The target is a flavin reductase family protein from a Chloroflexota bacterium.

Target sequence: MPASQSLAVDISMTPEAADPPRALEVFKEAMASLASGVAVVTGVDPESGPCGMTVTSIASYSAKPPSVIVCVDESTRSYRGMTEGDYFAVHLLSEDQPDVARLFATKVDDKFEKCECVAGPHGLQLIAGSLATLICRRSFVTTHGDHAIVIGTVVDGSVEDRQPLVYWRREFSGRR

Starting binder sequence: QSPAERAREIAERNGDDADRVLDEWEELFSEHGGKFDDEVAAVILSYADTVEELGEDDDDFDMEGFEFFVAGARYQLR

Computed backbone of the complex, before any changes:
């Protein structure tokens, strides 16, 4: 029997873009136009201990139970702490904290030595001076593409009478 | 050598490698306690467009981290 041609799947795909795709350009412009708060999430890596990263994509997930959602890129150094640790904290930054936002967006190793941080429950490091702090128990993790989706149930926290640090069009702003 | 002179030297010595400029500016930031004075912020801003242009051509460049870094410098000087 001649080979029935095996169903060879041609997995050769046109490179993602010889030119930048229109969707990517629209996505970047649209997301820059979405005003957001600025947050630092902190977690605990089972092997290396406290970790943290600046995000602008933190959102409420549900009130039943009180919960938040954050997406974490596989390539970040906080990935393991955020996806494997039992708890994480969310710090909504105040207008006085642009340096904290910058610090937790860097790749340097000793971030918690460079900010006003305090020991929190469950091995977490907490950022002082924030507008709000949420202590979250991780309740759901899944991966899709190059990101993990992490949902946490809010189990404790505080809110302060402070003005937020805002990010819009790639610039920080506040009420000052 | 002042931190501002170092920030300028970093940009000029590594002027064809946006990743290295950003990495070294981040290390300088860390060495100074996660803060820059206004003079350093001004130096970073004077090179920001050039570094961004180079980084746009580098798929591995941390553009989001760079944008936060620059946003902080602008906010500081407003």
């Amino acid at each position: 029997m001649p080979a029935s041609q095996s169903l060879a799947v041609d997995i050769s795909m046109t490179p993602e873009a010889a030119d930048p795709p229109r969707a990517l350009e629209v996505f970047k412009e649209a997301m820059a136009s979405l005003a957001s708060g600025v947050a630092v999430v902190t977690g605990v890596d089972p092997e290396s201990g406290p970790c943290g990263m600046t995000v602008t994509s933190i959102a409420s997930y549900s009130a039943k139970p009180p919960s938040v959602i954050v997406c974490v890129d596989e390539s970040t150094r906080s990935y393991r702490g955020m996806t494997e640790g039992d708890y994480f904290a969310v710090h909504l930054l105040s207008e006085d904290q642009p340096d904290v936002a910058r610090l937790f967006a860097t790749k340097v190793d000793d971030k918690f030595e460079k900010c006003e941080c305090v020991a929190g429950p469950h091995g977490l490091q907490l950022i002082a001076g924030s507008l709000a702090t949420l202590i979250c128990r991780r309740s759901f993790v899944t991966t899709h593409g190059d990101h993990a989706i992490v949902i946490g149930t809010v189990v404790d926290g505080s809110v302060e009478d402070r003005q937020p640090l805002v990010y819009w069009r790639r610039e920080f702003s506040g009420r000052r | 050598q002042s931190p501002a002179e170092r920030a300028r030297e970093i940009a000029e010595r590594n002027g064809d490698d946006a990743d290295r400029v950003l990495d070294e500016w981040e290390e300088l930031f860390s060495e100074h306690g996660g803060k820059f004075d206004d003079e350093v912020a001004a130096v970073i801003l004077s090179y920001a467009d050039t570094v961004e242009e180079l980084g746009e051509d580098d798929d591995d460049f941390d553009m989001e981290g760079f944008e936060f870094f620059v946003a902080g410098a602008r906010y500081q000087l407003r």

All structures and binding effects here are computed predictions, and none is an experimental measurement.

Q: What happens to predicted affinity when the binder takes the substitution E67Q?

A: It holds about steady, so the starting design remains the current lead. Glu67, in the binder's fourth helix, lies against the target's Arg170 and forms a salt bridge with it. Glutamine keeps the contact but gives up the charge, which suggests that this ion pair contributes little.

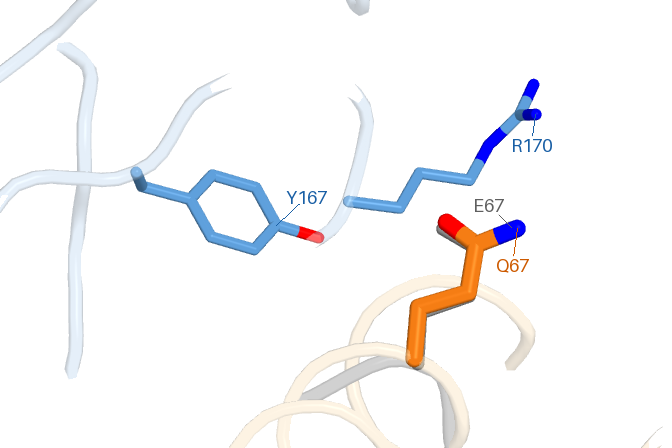
E67Q beside the target's Tyr167 and Arg170, with the old side chain gray, the new one orange and target residues blue. Throughout, dashed lines are the polar contacts of just the one model drawn; the text follows the consensus of the predictions, so the two can differ.

Q: Is F29H + R74Y predicted to strengthen or weaken the complex?

A: It weakens it greatly, and the model finds no reliable placement for the binder. In the current lead, Phe29 of the second helix rests on the target's Asp99, Arg102 and Leu103, while Arg74 of the fourth meets the target's Glu171. The smaller, more polar histidine may cover Leu103 poorly, but either substitution could be responsible.

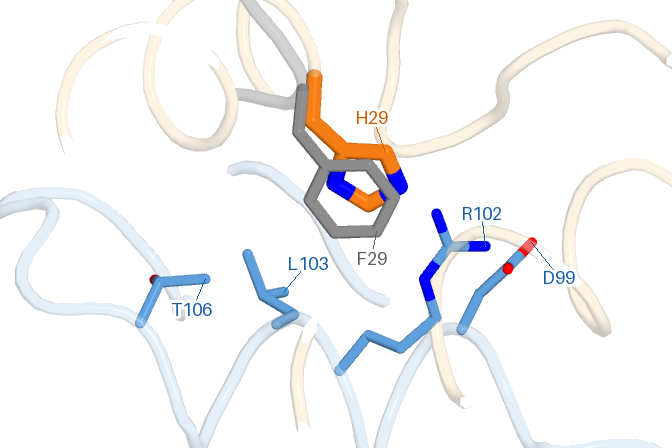
F29H, laid onto the current lead's pose, with the target's Asp99, Arg102, Leu103 and Thr106.

Q: What is the call on S30L + Y75M: keep, cut or indifferent?

A: Cut; predicted binding is far worse. Leu30, in the second helix, touches the target's Val108 just as serine does. In the fourth helix, Tyr75 hydrogen-bonds to the target's backbone at Glu95 and contacts Pro98, Leu165, Phe172 and Ser173, of which methionine retains only Pro98 and Phe172. Contacts also shift elsewhere, with the binder's Phe29 leaving the target's Leu103, so the loss cannot be pinned on one substitution.

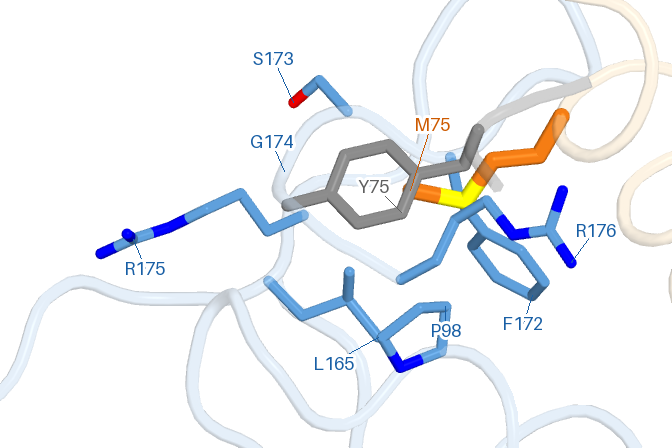
Y75M among target residues including Pro98, Leu165, Phe172 and Ser173.

Q: Say we engineer I44W into the binder. Does the model expect a gain, a loss or no real change?

A: A large loss, with no dependable model of the complex. Ile44, in the third helix, has no consistent contact with the target, so lost contacts do not explain this. The bulky tryptophan may disturb the packing of the binder's own helices.

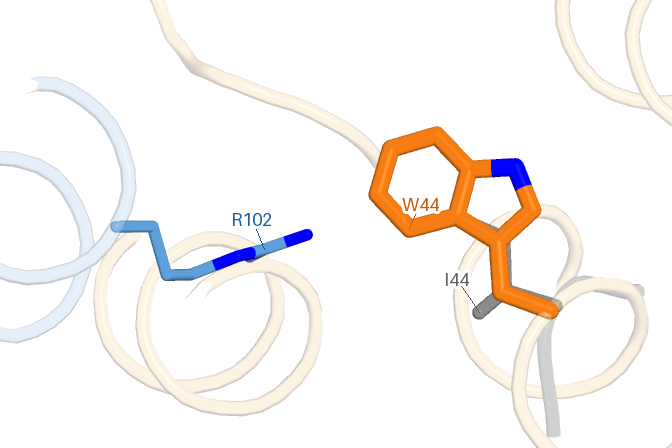
I44W, laid onto the current lead's pose, with the target's Arg102.

Q: How does predicted affinity respond to Q76R?

A: It falls. Gln76, in the fourth helix, only grazes the target's Arg102, and the arginine replacing it finds no lasting partner. A plausible reason is that a second positive charge is unwelcome so near Arg102.

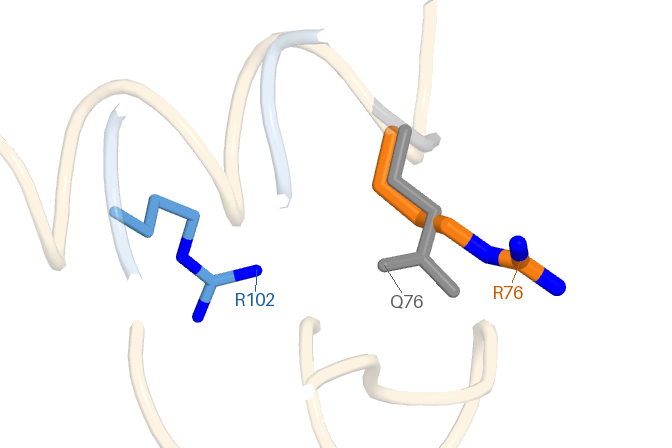
Q76R near the target's Arg102.

Q: Does G72F + R74A make the modelled complex stronger or weaker?

A: Much weaker, and its arrangement becomes uncertain. Gly72, in the fourth helix, sits just within reach of the target's Arg102 and Phe172, where a rigid phenyl ring may not fit. Alanine at 74 also removes the long side chain that meets the target's Glu171, and this step cannot separate the two effects.

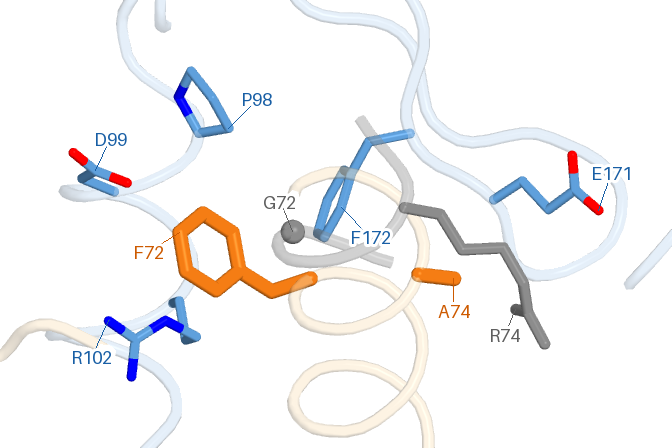
G72F + R74A with the target's Pro98, Asp99, Arg102, Glu171 and Phe172.

Q: Should we keep A71M + R78Y, cut it, or be indifferent?

A: Cut; predicted binding drops sharply, and no trustworthy pose emerges. Ala71, in the fourth helix, fits against the target's strand residues Glu171 and Phe172, where methionine could be too long. Tyrosine removes the like-charge pairing of the binder's terminal Arg78 with the target's Arg176, but any relief from that does not rescue the pair.

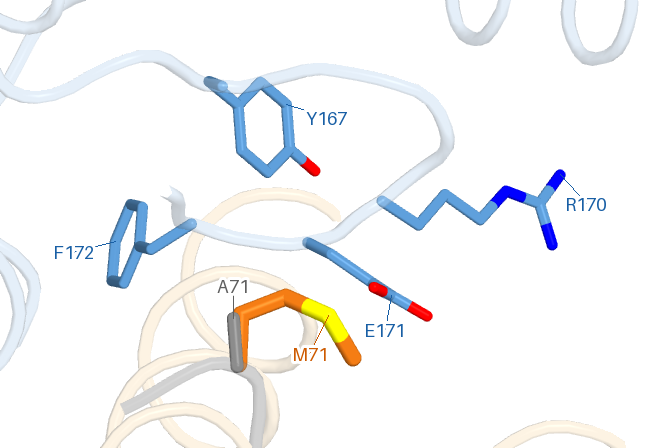
A71M with the target's Tyr167, Arg170, Glu171 and Phe172.

Q: Suppose we introduce G34N. Is that a predicted gain, a loss or no real change?

A: A loss. Gly34, in a binder loop, brushes the target's Asp99 and Lys114. Asparagine contacts the target's Leu103 and Lys114 and hydrogen-bonds to the Lys114 backbone, while the binder's Arg78 gains a salt bridge with the target's Glu171. These additions do not explain the decline. Glycine allows backbone shapes that strain other residues, and the loop may depend on that freedom.

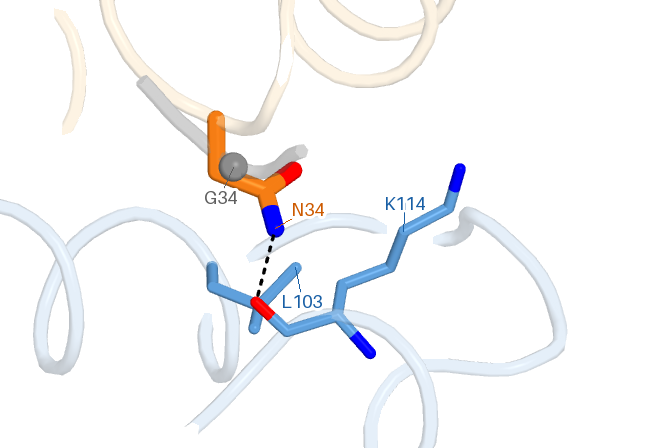
G34N beside the target's Leu103 and Lys114.

Q: What change in predicted affinity follows from E26N + G33I?

A: It falls steeply, and the binder's position becomes unclear. Glu26, in the second helix, lies on the target's Thr106 and hydrogen-bonds to the backbone of Lys107, a reach the shorter asparagine may lack. Isoleucine also puts a branched side chain in place of the loop residue Gly33, which skims the target's Lys114. Either could be costly.

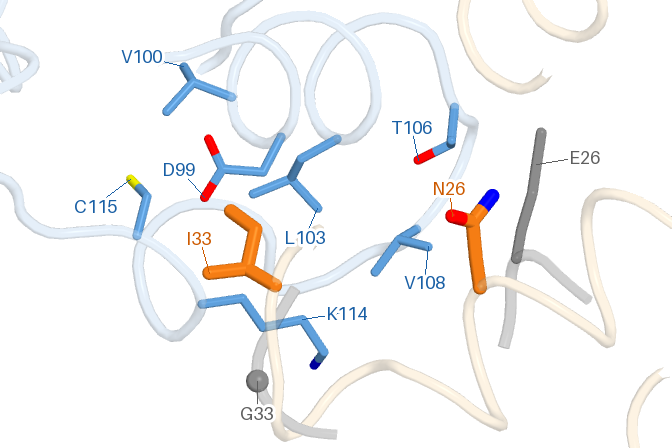
E26N + G33I with target residues including Leu103, Thr106, Val108 and Lys114.

Q: In the model, does E26M + F68N strengthen or weaken the complex?

A: It weakens it severely, leaving no convincing pose. Phe68, in the fourth helix, nestles among the target's Thr54, Thr56, Ala105, Tyr167 and Phe172, a largely nonpolar site that a small amide is unlikely to fill. Methionine at 26 also lacks the carboxylate suited to bonding with the target's backbone, so both substitutions are suspects.

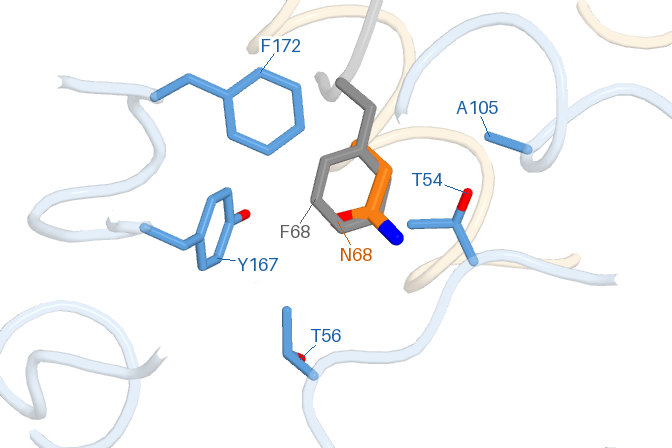
F68N among the target's Thr54, Thr56, Ala105, Tyr167 and Phe172.

Q: Keep, cut or indifferent on S30G + A71P?

A: Cut; predicted binding is much poorer, and the model cannot settle on a complex. Glycine removes the side chain that touches the target's Val108, and proline replaces the alanine facing its Glu171 and Phe172. Both tend to destabilize helices, so the damage may lie in either of the binder's two main contact helices.

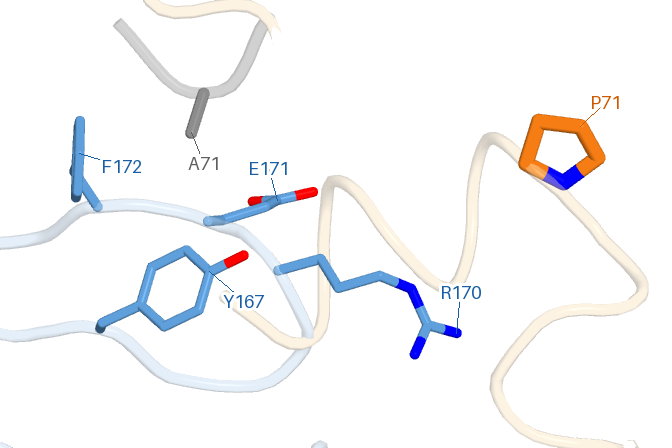
A71P, laid onto the current lead's pose, with the target's Tyr167, Arg170, Glu171 and Phe172.

Q: Say we build in G72W. Should we expect a gain, a loss or no real change in binding?

A: A predicted loss. Where glycine hardly meets the target, tryptophan contacts its Pro98, Asp99 and Arg102 and hydrogen-bonds to Asp99. The binder's Phe69 also reaches Arg102. The extra contacts do not account for the outcome, though fitting so large a ring may compromise the seating of the helix.

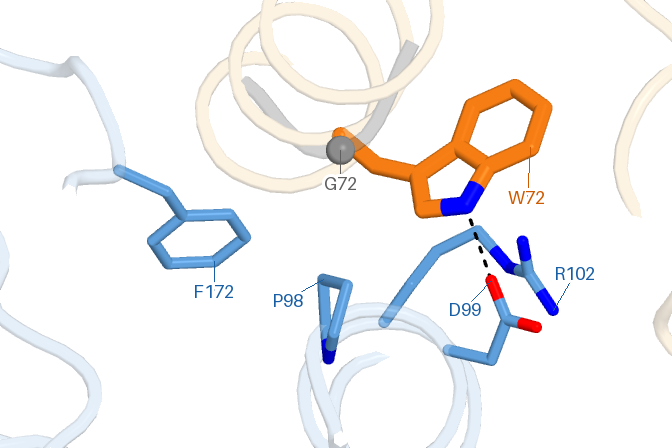
G72W with the target's Pro98, Asp99, Arg102 and Phe172.

Q: Which way does predicted affinity move with G72A?

A: It rises, and this design becomes the current lead. Alanine turns glycine's faint contacts into packing against the target's Pro98, Arg102 and Phe172, and the binder's Phe69 settles against Arg102. A methyl group probably fills a gap too small for an aromatic ring. Alanine also favors a helix more than glycine does.

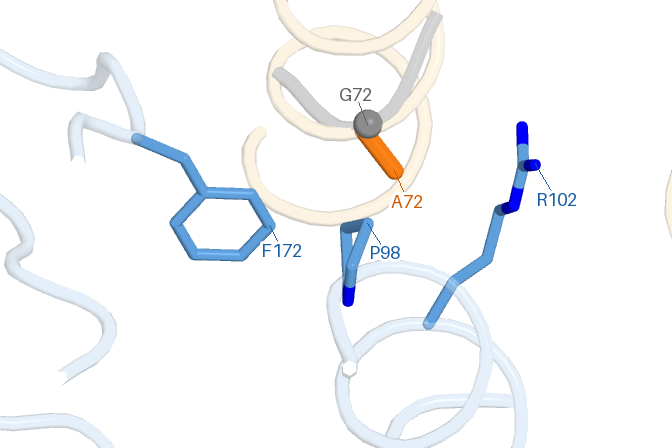
G72A against the target's Pro98, Arg102 and Phe172.

Q: Is the complex predicted to be stronger or weaker with A73T + Y75E?

A: Stronger, so both substitutions join G72A in the current lead. In the fourth helix, Ala73 only grazes the target's Arg102, whereas Thr73 hydrogen-bonds to it, as the binder's Gln76 now does too. Glu75 retains only Pro98 from tyrosine's broad set of target contacts, and the binder's Arg74 leaves the target's Glu171.

The new bonds to Arg102 may outweigh these losses, although neither substitution is tested alone. Tyr75 is evidently replaceable here, which cautions against blaming its lost contacts alone for the S30L + Y75M result.

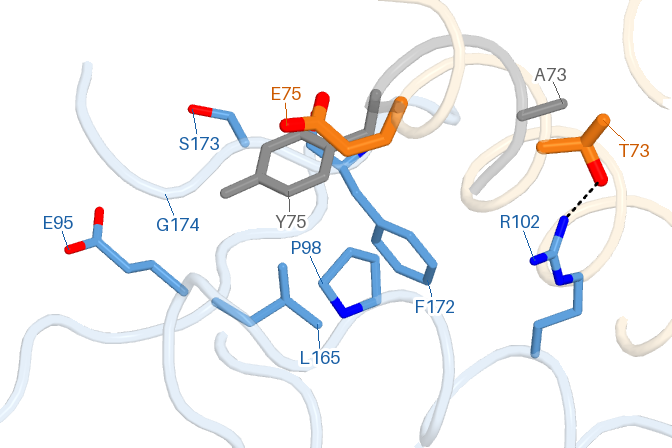
A73T + Y75E with target residues including Glu95, Pro98, Arg102 and Phe172.

Q: What is the verdict on F69H: keep, cut or indifferent?

A: Cut; predicted binding worsens. Phe69, in the fourth helix, spans the target's Arg102 and Thr106, but histidine keeps only Arg102. The larger, less polar phenyl ring seems better suited to covering both.

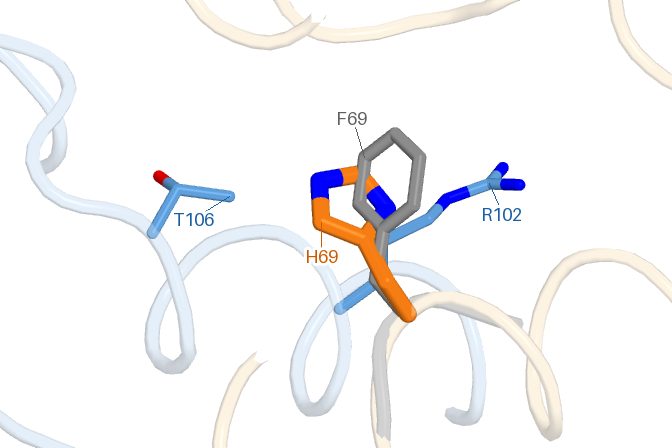
F69H beside the target's Arg102 and Thr106.

Q: Suppose the binder receives E26W + A72Y. Is the prediction a gain, a loss or no real change?

A: A heavy loss, with no credible bound pose. Tryptophan replaces the glutamate bonded to the target's Lys107 backbone, and tyrosine replaces the methyl group tucked against its Pro98, Arg102 and Phe172. Crowding at 72 would fit the earlier aromatic substitutions there, but position 26 may share the blame.

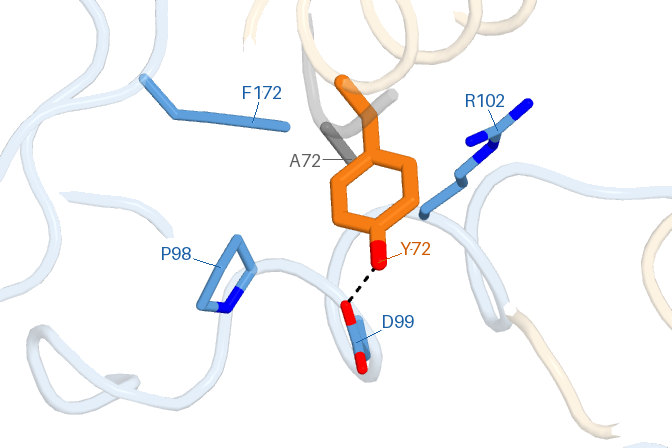
A72Y with the target's Pro98, Asp99, Arg102 and Phe172.

Q: What does E26I do to predicted affinity?

A: It lowers it. Isoleucine still rests on the target's Thr106 but loses the hydrogen bond to the Lys107 backbone. A new contact between the binder's Phe29 and the target's Val108 does not compensate. This lone substitution suggests that the hydrogen bond matters, in keeping with the paired changes at 26.

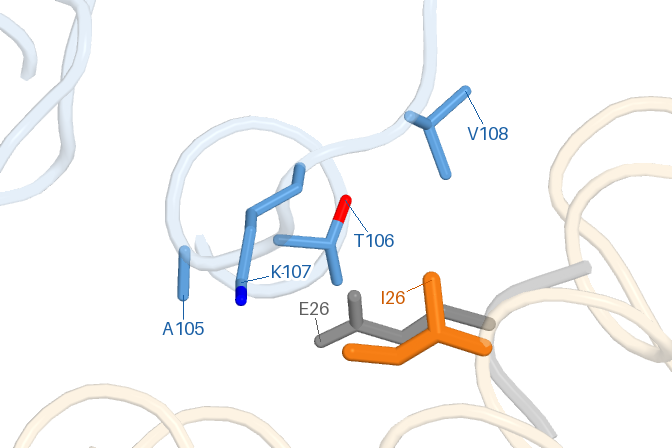
E26I with the target's Ala105, Thr106, Lys107 and Val108.

Q: Does F36L + E67Q strengthen or weaken the predicted complex?

A: It strengthens it, and the pair enters the current lead. In a binder loop, Leu36 packs against the target's Arg102, which phenylalanine only brushes. Gln67 gives up the salt bridge to the target's Arg170 and just skims that residue and Tyr167. E67Q alone makes little difference in the starting design, so leucine is the likelier source of the gain, though it is never tested separately.

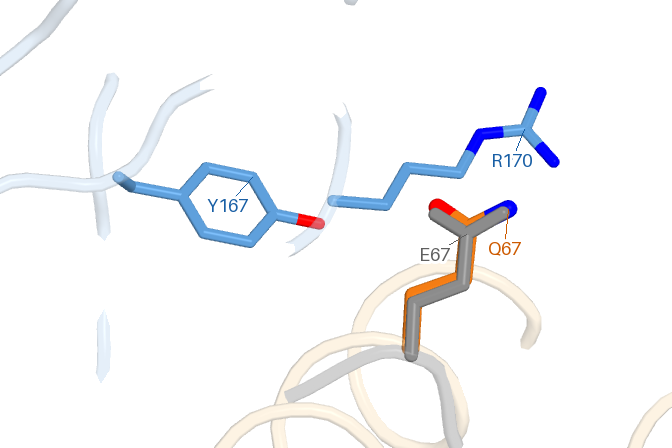
E67Q near the target's Tyr167 and Arg170.

The best design overall carries F36L + E67Q + G72A + A73T + Y75E. It is predicted to bind far better than the starting design, with a confidently modelled interface.

Final binder sequence: QSPAERAREIAERNGDDADRVLDEWEELFSEHGGKLDDEVAAVILSYADTVEELGEDDDDFDMEGFQFFVAATREQLR

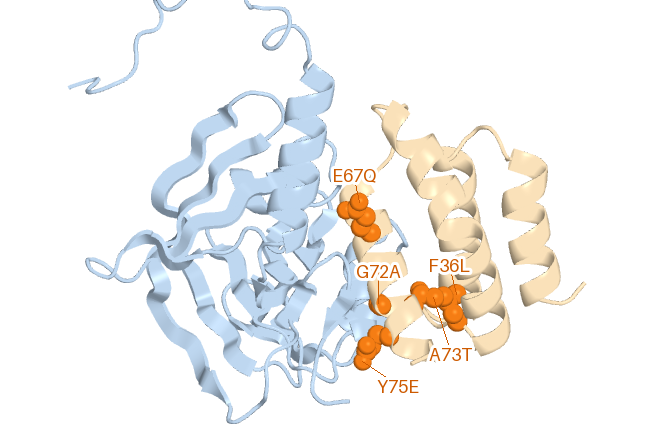
The whole final complex, with the target pale blue, the binder pale orange and the side chains that differ from the start as orange spheres.

For this target, the predictions favor a binder that surrounds the target's Arg102 with both packing and hydrogen bonds. The binder's Phe29, Leu36, Phe69 and Ala72 supply the packing, and its uncharged, polar Thr73 and Gln76 supply the bonds. Nearby, Phe68 occupies the site around the target's Tyr167 and Phe172, and Ala71 lies against its strand, although neither is changed in isolation. Glutamate is favored at binder position 26, where it reaches the target's Lys107 backbone.

The final model also has salt bridges from the binder's Asp23, Glu52, Glu56 and Arg78 to the target's Lys107, Arg170, Lys28 and Glu171, respectively, but their individual value is untested. The binder can do without a charge at 67 or an aromatic ring at 75.

The predictions argue against aromatic bulk at binder position 72, tryptophan at 44, arginine at 76, histidine at 69 and asparagine in place of Gly34. They favor side chains that fit the available space over those that merely add contacts.